# Mutating an antibody Fv against an archaeal 4VR domain

The target is an archaeal 4-vinyl reductase (4VR) domain-containing protein.

Target sequence: MSLTLSEERSCLYASGDILGKEMAKKLNKVKNVEDFLSEILSKGKDLLSFEYEMTGENEAYIVIKKSIFWEIVDKTSIYKIKKAGCTSERLFLETALRDFFPRAMVLKSGCRAEGDDRCRLKLYLEKID

Starting design: VH: QVQLQQSGAELVRAGSSVKMSCKASGYTFTSDEINWVKQRPGQGLEWIGYIFQLSDSISYNEKFKGKTTLTVDRSSSTAYMQLRSLTSEDAAVYFCARKSINHKKYVFDKFISWGQGTTLTVSS VL: DIQMTQTTSSLSASLGDRVTISCRASQDVYYELNWYQQKPDGTVKLLIYYARFLASGVPSRFSGSGSGTDYSLTISNLEHEDIATYFCQQDLSELGTFGGGTKLEIK

A model of the two together, with the target as the first chain:
């Protein structure tokens, strides 16, 4: 049974969320955002690798270097589900980070599907009013 | 800063075609999606499709595939939408909307600009 | 395709009131949801992106909330300039679909 483009897109979004939850179970000693990023780079490098710069105590700017989500997009579809690649990366990181910090936000700053040369993300902890 | 100027109102006979334009100023088209949106009188917004100039990335709402052709002229920074085989159901205001895709370090705002709309009237 | 539903097609409220406009998606849109304002003259502008962030130049009396399939736009301290129709849009998929709109009238 083959999947439609809509089903492939939905599967890719769900895989980001599911993989994020599973990744969080494997992480230890996460006290802040930088610990989290270090743990992902160590234990999750087969799924996602990136460079990052801390821009505040719990705020980081990320440039994606390698992504299983984009490997899937590049192999299985032309550009018709490319936005799912960027969204899945965001969901993977946000879902994993929220396991430690429920206020976590991950935003897209740049995306390969939208004409950027790389996916670029911002991670931060949303302030409580 | 970015201005989208759409072509003027059209009155066109049923069965014929129309081509309307959306001209951008203040940047080049190379990095942006130009989206097209239909609004029938007193009704909501309906996405038609987008065109992304850097690649052959054109995506249509399935409802509009046989009705619509999207094109871009890079040299004039102008996007075009052609509607064919016009009927009264095509009478509407048509908007173009630019979705910014500029990557800048530490800039996370989303920027979406709309043109003023082109009113299409179809006569029998 | 992702269906966006705004069940309230029109609202009437008084100056200074607080109103909430609802939007429901047919599936989780993971905060990839925008709100737009269309003035009576037909002009459209972005109000809220990522379900909660104000677009540049938008007054702080506008706010967005929600998660999963259920999202809301709240307008506090209504002013005459807020007479408009408000649309939600999911921005998750290639086909960015819109809600049907909610027309706000002020008495």
């Amino acid at each position: 049974m083959s999947l439609t483009l809509s089903e492939e897109r939905s599967c890719l979004y769900a895989s980001g969320d599911i993989l994020g939850k599973e990744m969080a179970k494997k992480l230890n000693k996460v006290k802040n955002v930088e610990d989290f990023l270090s743990e992902i780079l160590s234990k999750g490098k087969d799924l996602l690798s990136f460079e990052y710069e801390m821009t505040g105590e719990n705020e980081a700017y990320i440039v994606i270097k390698k992504s299983i989500f984009w490997e899937i997009v590049d192999k299985t579809s032309i550009y018709k589900i490319k936005k799912a690649g960027c969204t899945s990366e965001r969901l993977f990181l946000e879902t994993a980070l929220r396991d430690f910090f429920p206020r976590a936000m991950v935003l897209k700053s740049g995306c390969r599907a939208e004409g950027d040369d790389r996916c670029r993300l911002k991670l931060y902890l949303e302030k409580i009013d | 800063q970015v201005q989208l100027q759409q072509s003027g109102a059209e009155l066109v006979r049923a069965g014929s075609s129309v081509k309307m334009s959306c001209k951008a100023s203040g940047y080049t088209f190379t990095s942006d999606e130009i989206n097209w949106v239909k609004q029938r009188p007193g009704q909501g917004l309906e996405w038609i499709g987008y065109i992304f100039q850097l690649s052959d990335s054109i995506s249509y709402n399935e409802k509009f595939k046989g009705k619509t052709t999207l094109t871009v002229d890079r040299s004039s920074s102008t996007a075009y939408m052609q509607l064919r085989s016009l009927t009264s159901e095509d009478a509407a205001v048509y908007f173009c909307a630019r979705k910014s895709i500029n990557h800048k370090k530490y800039v996370f705002d989303k920027f979406i600009s709309w043109g003023q709309g082109t009113t299409l009237t179809v006569s029998s | 395709d992702i269906q966006m539903t705004q069940t309230t097609s029109s609202l009437s409220a008084s100056l200074g009131d607080r109103v909430t406009i609802s939007c429901r998606a047919s599936q989780d849109v993971y905060y990839e949801l925008n709100w737009y304002q269309q003035k009576p003259d037909g002009t459209v502008k972005l109000l809220i992106y990522y379900a909660r962030f104000l677009a540049s130049g938008v007054p702080s009396r506008f706010s967005g909330s929600g998660s999963g399939t259920d999202y809301s736009l709240t307008i506090s301290n209504l002013e005459h300039e807020d007479i408009a129709t408000y649309f939600c849009q999911q921005d998750l998929s290639e086909l960015g679909t819109f809600g049907g709109g909610t027309k706000l009238e002020i008495k």

Numbering runs sequentially along each chain. Every structure here, and every gain, loss or tie, is computed rather than measured.

The starting Fv lays heavy-chain CDR-H3 across the target's strands, near E53, Y61 and K122. The light-chain loops meet target helix residues Y13, R90 and R98 and strand residues L107 and K108. Each trial mutates the best design so far, the incumbent, and is compared with it.

## Heavy-chain Y106F and V107I

If both mutations were made, would predicted binding suffer?

Result: No, it would hold steady, and the incumbent stays. In CDR-H3, F106 still rests on target T55 but lacks the hydroxyl that bonded to E53, suggesting that bond is dispensable. I107 loses valine's marginal contact with target S109.

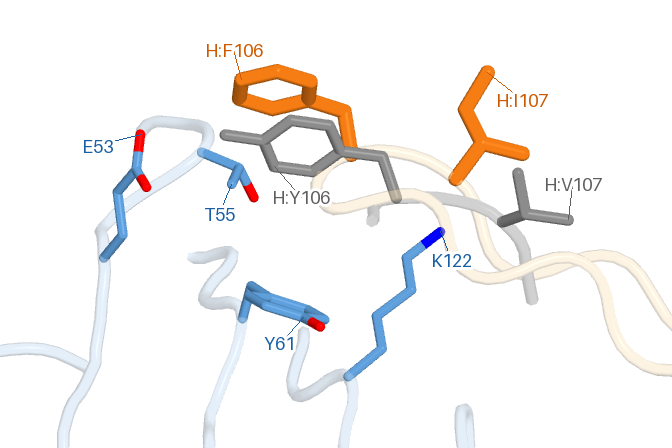
Heavy-chain Y106F and V107I near target E53 and T55, with old side chains gray, new ones orange and target residues blue. The close-ups each come from a single predicted structure, whose polar contacts are dashed; the text counts only contacts that most of the models share.

## Heavy-chain D56N and light-chain Y50L

True or false: this pair would favor predicted binding.

Result: False; it would strongly disfavor it, and is dropped. In CDR-L2, Y50 lies against target L107 and hydrogen-bonds to the K108 backbone, whereas leucine cannot make that bond and only grazes L107. Heavy-chain K99 also loses its salt bridge to target E114. Position 56 makes no lasting contact either way, so Y50L is the likelier cause.

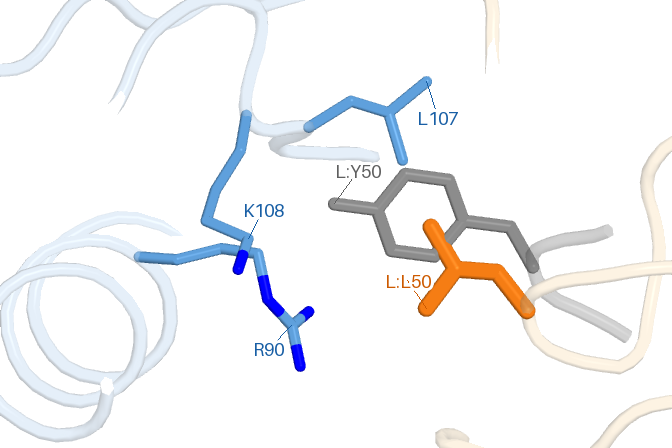
Light-chain Y50L beside target R90, L107 and K108.

## Heavy-chain S57Q and light-chain E94D

Weaker or stronger: the modelled binder with these mutations?

Result: Neither, so the incumbent stands. The shorter aspartate in CDR-L3 stays against target K83 but gives up its backbone hydrogen bond and the K80 contact. In CDR-H2, Q57 only brushes target Y79 and K82. These losses appear tolerable.

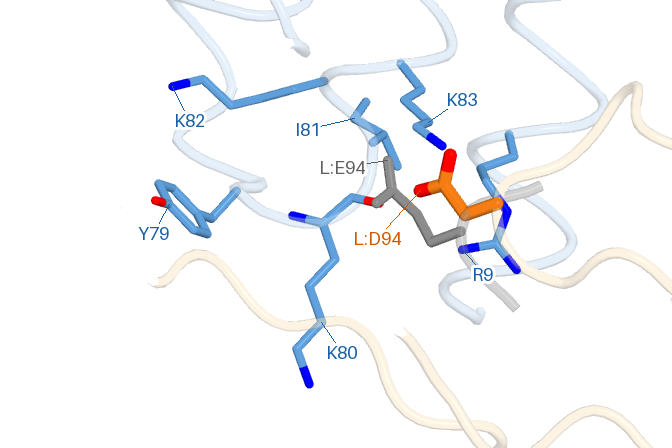
Light-chain E94D near target K80 and K83.

## Heavy-chain F52T and S57W

Is this variant a predicted gain, loss or neutral change?

Result: Neutral, and it is not kept. Small T52 loses phenylalanine's contact with target E114 and G115, while bulky W57 reaches W70, K82, R112 and A113. The two CDR-H2 changes may offset each other.

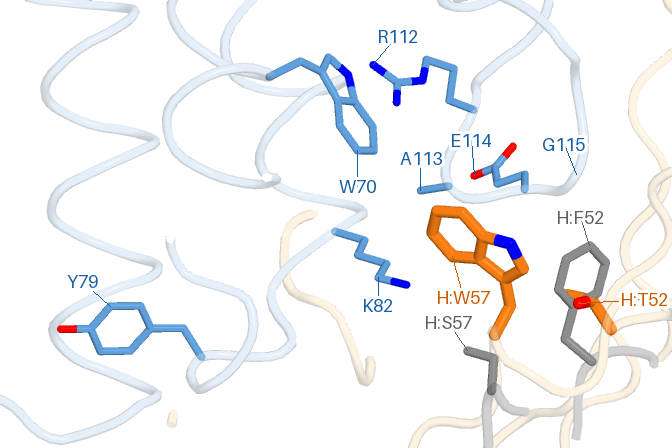
Heavy-chain F52T and S57W near target W70, R112 and E114.

## Heavy-chain F52Y and light-chain Y31D

Would predicted binding suffer with these mutations?

Result: No, it would improve, and both enter the incumbent. Y52 keeps the ring contacts and adds a hydrogen bond to the target's E114 backbone. In CDR-L1, D31 turns a hydrogen bond with target R98 into a salt bridge. Either mutation could account for the gain.

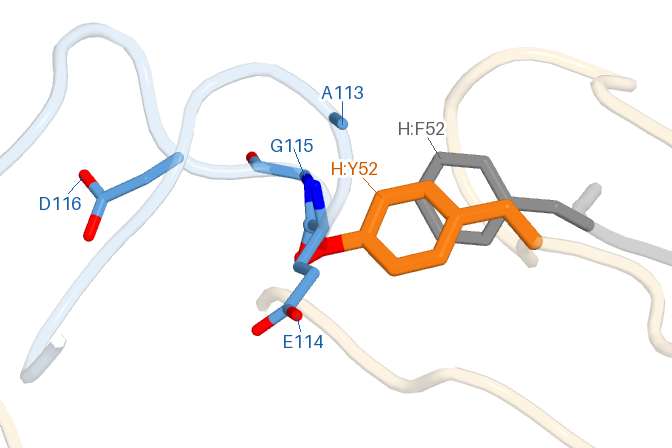
Heavy-chain F52Y beside target E114 and G115.

## Heavy-chain Y52N and light-chain E32Q

True or false: these mutations would improve computed binding.

Result: False; it would be about the same, and neither is kept. N52 retains the bond to target E114 without the ring's packing. In CDR-L1, neutral Q32 trades salt bridges with target R90 and K108 for a hydrogen bond to R90, so a polar partner may suffice there.

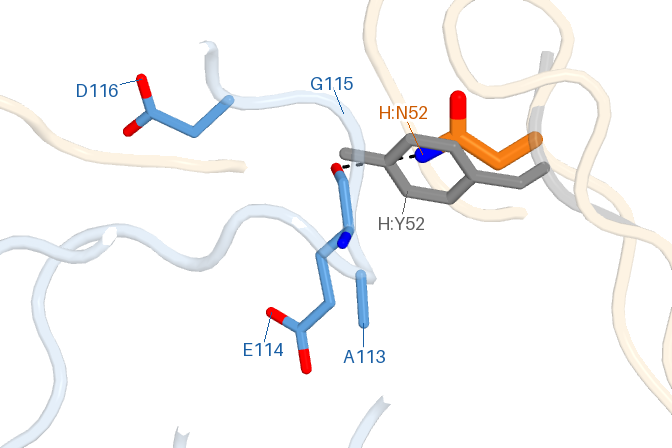
Heavy-chain Y52N beside target E114 and G115.

## Heavy-chain K105R and light-chain R52D

Is the binder with this pair predicted to be weaker or stronger?

Result: Much weaker, and the incumbent remains. K105 had formed a salt bridge with target E53 and lain against Y61, while R52, in CDR-L2, touched target M105. The variant cannot be placed reliably, so contacts cannot show whether the bulkier arginine or the charge reversal is responsible.

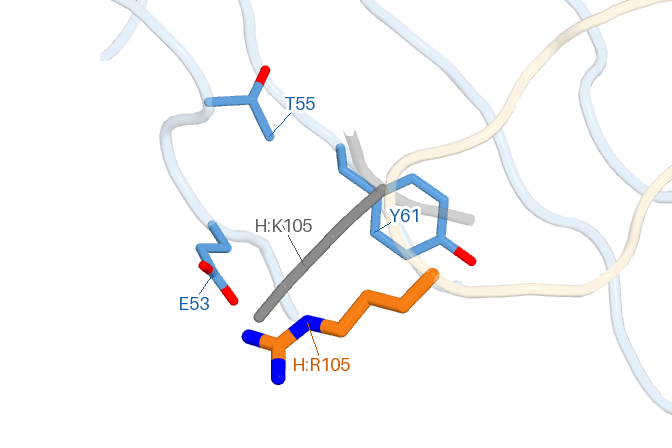
Heavy-chain K105R, laid onto the earlier design's pose, near target E53 and Y61.

## Light-chain Y50N and E94Y

Gain, loss or neutral: what is predicted for this variant?

Result: A large loss, so it is discarded. N50 keeps target L107 but loses the R90 contact and the K108 backbone bond. Y94 touches target R9 and K80, but forfeits glutamate's salt bridge to R9 and its bonds to the K82 and K83 backbone. Both mutations remove polar anchors, and both may contribute.

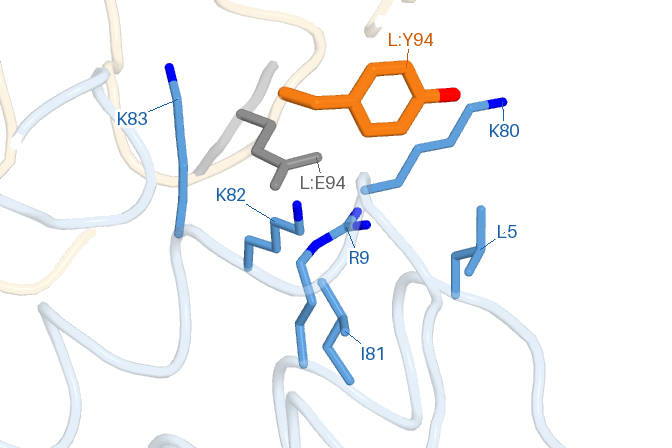
Light-chain E94Y near target R9, K80 and K83.

## Heavy-chain K105H and light-chain Y50L

If these mutations were made, would modelled binding suffer?

Result: Yes, severely, and neither is retained. No dependable binding pose emerges. Shorter, mostly uncharged histidine is a poor substitute for lysine opposite target E53, but Y50L has already accompanied a large loss and might explain this one alone.

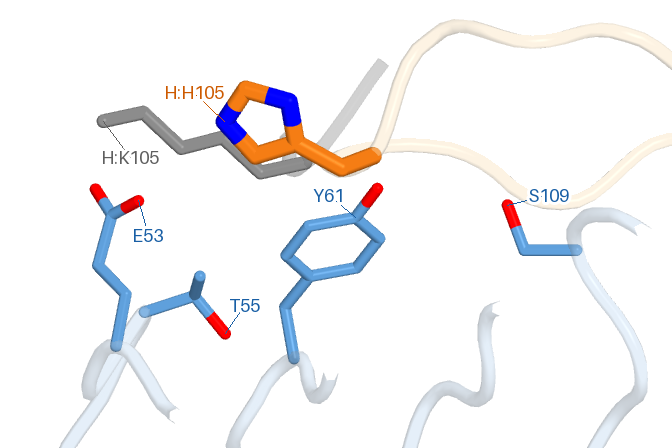
Heavy-chain K105H near target E53 and Y61.

## Heavy-chain Y50E and light-chain E94P

True or false: this pair is expected to favor binding.

Result: False; it is expected to disfavor it, and the incumbent holds. In CDR-H2, E50 replaces ring packing on target K83 with a salt bridge. P94 touches only target K80, losing the R9 salt bridge and the backbone bonds. The new charge pair apparently does not cover the losses.

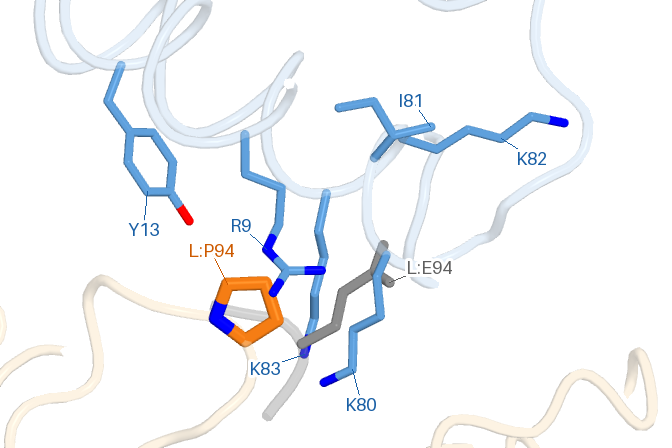
Light-chain E94P near target R9, K80 and K83.

## Heavy-chain F108I and light-chain Y50E

Weaker or stronger: how is this variant predicted to bind?

Result: Weaker, so it is set aside. In CDR-H3, I108 keeps target L107 and K122 and exchanges S109 for Y124. Light-chain E50 touches L107 but loses R90 and the K108 backbone bond, again suggesting that this site suits tyrosine.

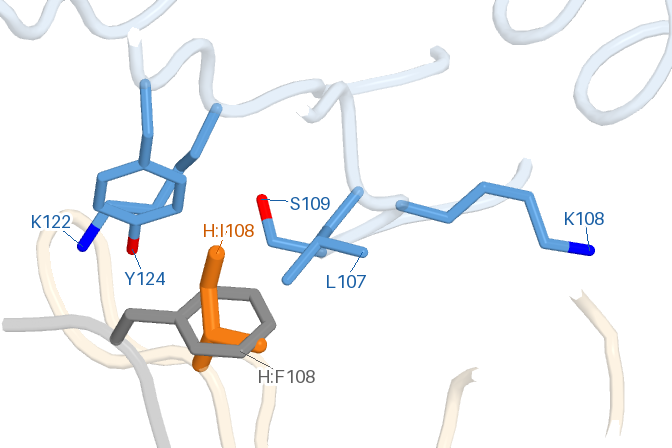
Heavy-chain F108I among target L107, S109, K122 and Y124.

## Heavy-chain S57E and light-chain D31E

Should this pair be labelled a computed gain, loss or neutral change?

Result: Neutral, leaving the incumbent in place. E57, like serine, stays at the fringe of the interface. E31 preserves the salt bridge to target R98, which seems to accept either acid.

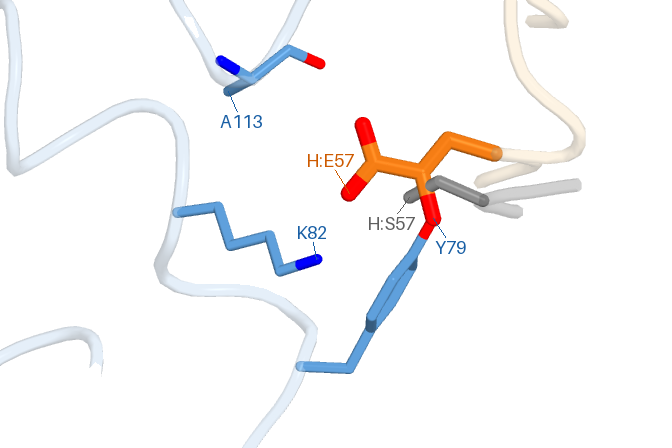
Heavy-chain S57E near target Y79, K82 and A113.

## Heavy-chain H103K and light-chain L92F

Would these mutations harm predicted binding?

Result: No, they would help, and both are carried forward. In CDR-H3, K103 replaces histidine's hydrogen bonds to target Y61, D116 and R120 with a salt bridge to D116. In CDR-L3, F92 loses a backbone bond to target Y13 but spreads its larger ring over Y13, T87 and L91. Charge pairing and fuller packing are both plausible causes.

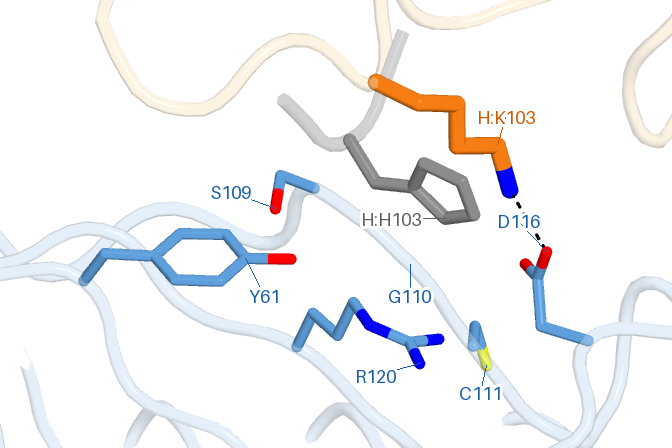
Heavy-chain H103K near target Y61, D116 and R120.

## Heavy-chain F108Y and light-chain R52D

True or false: these mutations would strengthen modelled binding.

Result: False; they would weaken it sharply, and are dropped. F108 had rested on target L107 and K122, and R52 on M105 and K127. An acid might seem to suit K127, yet once more a variant with R52D has no trustworthy pose. That casts suspicion on R52D without clearing the added hydroxyl at 108.

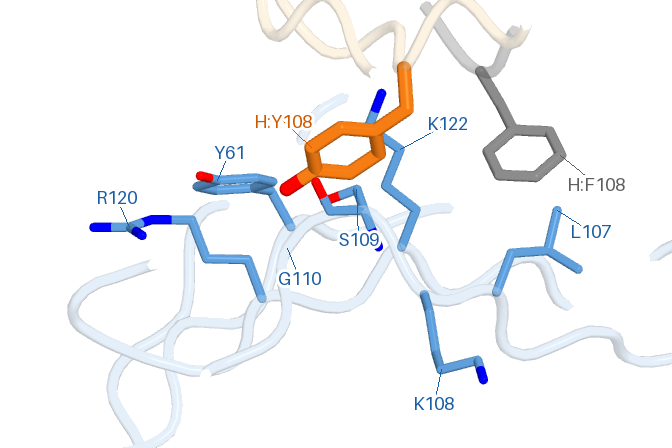
Heavy-chain F108Y, laid onto the earlier design's pose, near target L107 and K122.

## Light-chain F53L and S93L

Is the binder with these mutations expected to be weaker or stronger?

Result: Stronger, and both are kept. In CDR-L2, L53 holds the hydrophobic contacts with target M105, L107 and I128 while leaving acidic D129. In CDR-L3, L93 settles against target Y13, which serine scarcely reached. A better nonpolar fit at either site may explain the gain.

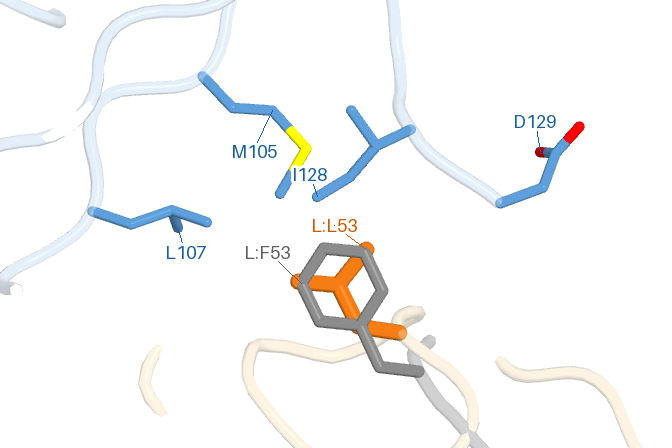
Light-chain F53L beside target M105, L107 and I128.

## What this target wants from a binder

The best design carries heavy-chain F52Y and H103K with light-chain Y31D, F53L, L92F and S93L. It is predicted to bind far better than the start, with a confidently modelled interface.

Final design: VH: QVQLQQSGAELVRAGSSVKMSCKASGYTFTSDEINWVKQRPGQGLEWIGYIYQLSDSISYNEKFKGKTTLTVDRSSSTAYMQLRSLTSEDAAVYFCARKSINKKKYVFDKFISWGQGTTLTVSS VL: DIQMTQTTSSLSASLGDRVTISCRASQDVYDELNWYQQKPDGTVKLLIYYARLLASGVPSRFSGSGSGTDYSLTISNLEHEDIATYFCQQDFLELGTFGGGTKLEIK

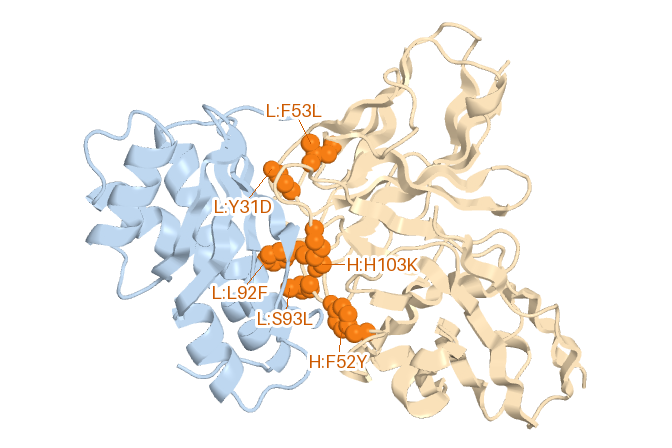
The final complex, with the target pale blue, the binder pale orange and side chains that differ from the start as orange spheres.

Because mutations came in pairs, individual roles are inferred. The predictions favor tyrosine at light-chain 50, against target R90, L107 and K108, since every variant replacing it fares worse. They favor hydrophobic side chains at light-chain 92 and 93 over the target's Y13 patch, and at light-chain 53 and heavy-chain 108 around target L107.

They also favor complementary charges: lysines at heavy-chain 103 and 105 for target D116 and E53, an acid at light-chain 31 for target R98, and an acid at light-chain 94 near target K80. Light-chain 32 appears to need only a polar partner for target R90, and heavy-chain 52 and 57 are permissive.

The predictions counsel against aspartate at light-chain 52, tyrosine or proline at light-chain 94, and replacing heavy-chain K105 or F108, although each warning is shared with a partner mutation.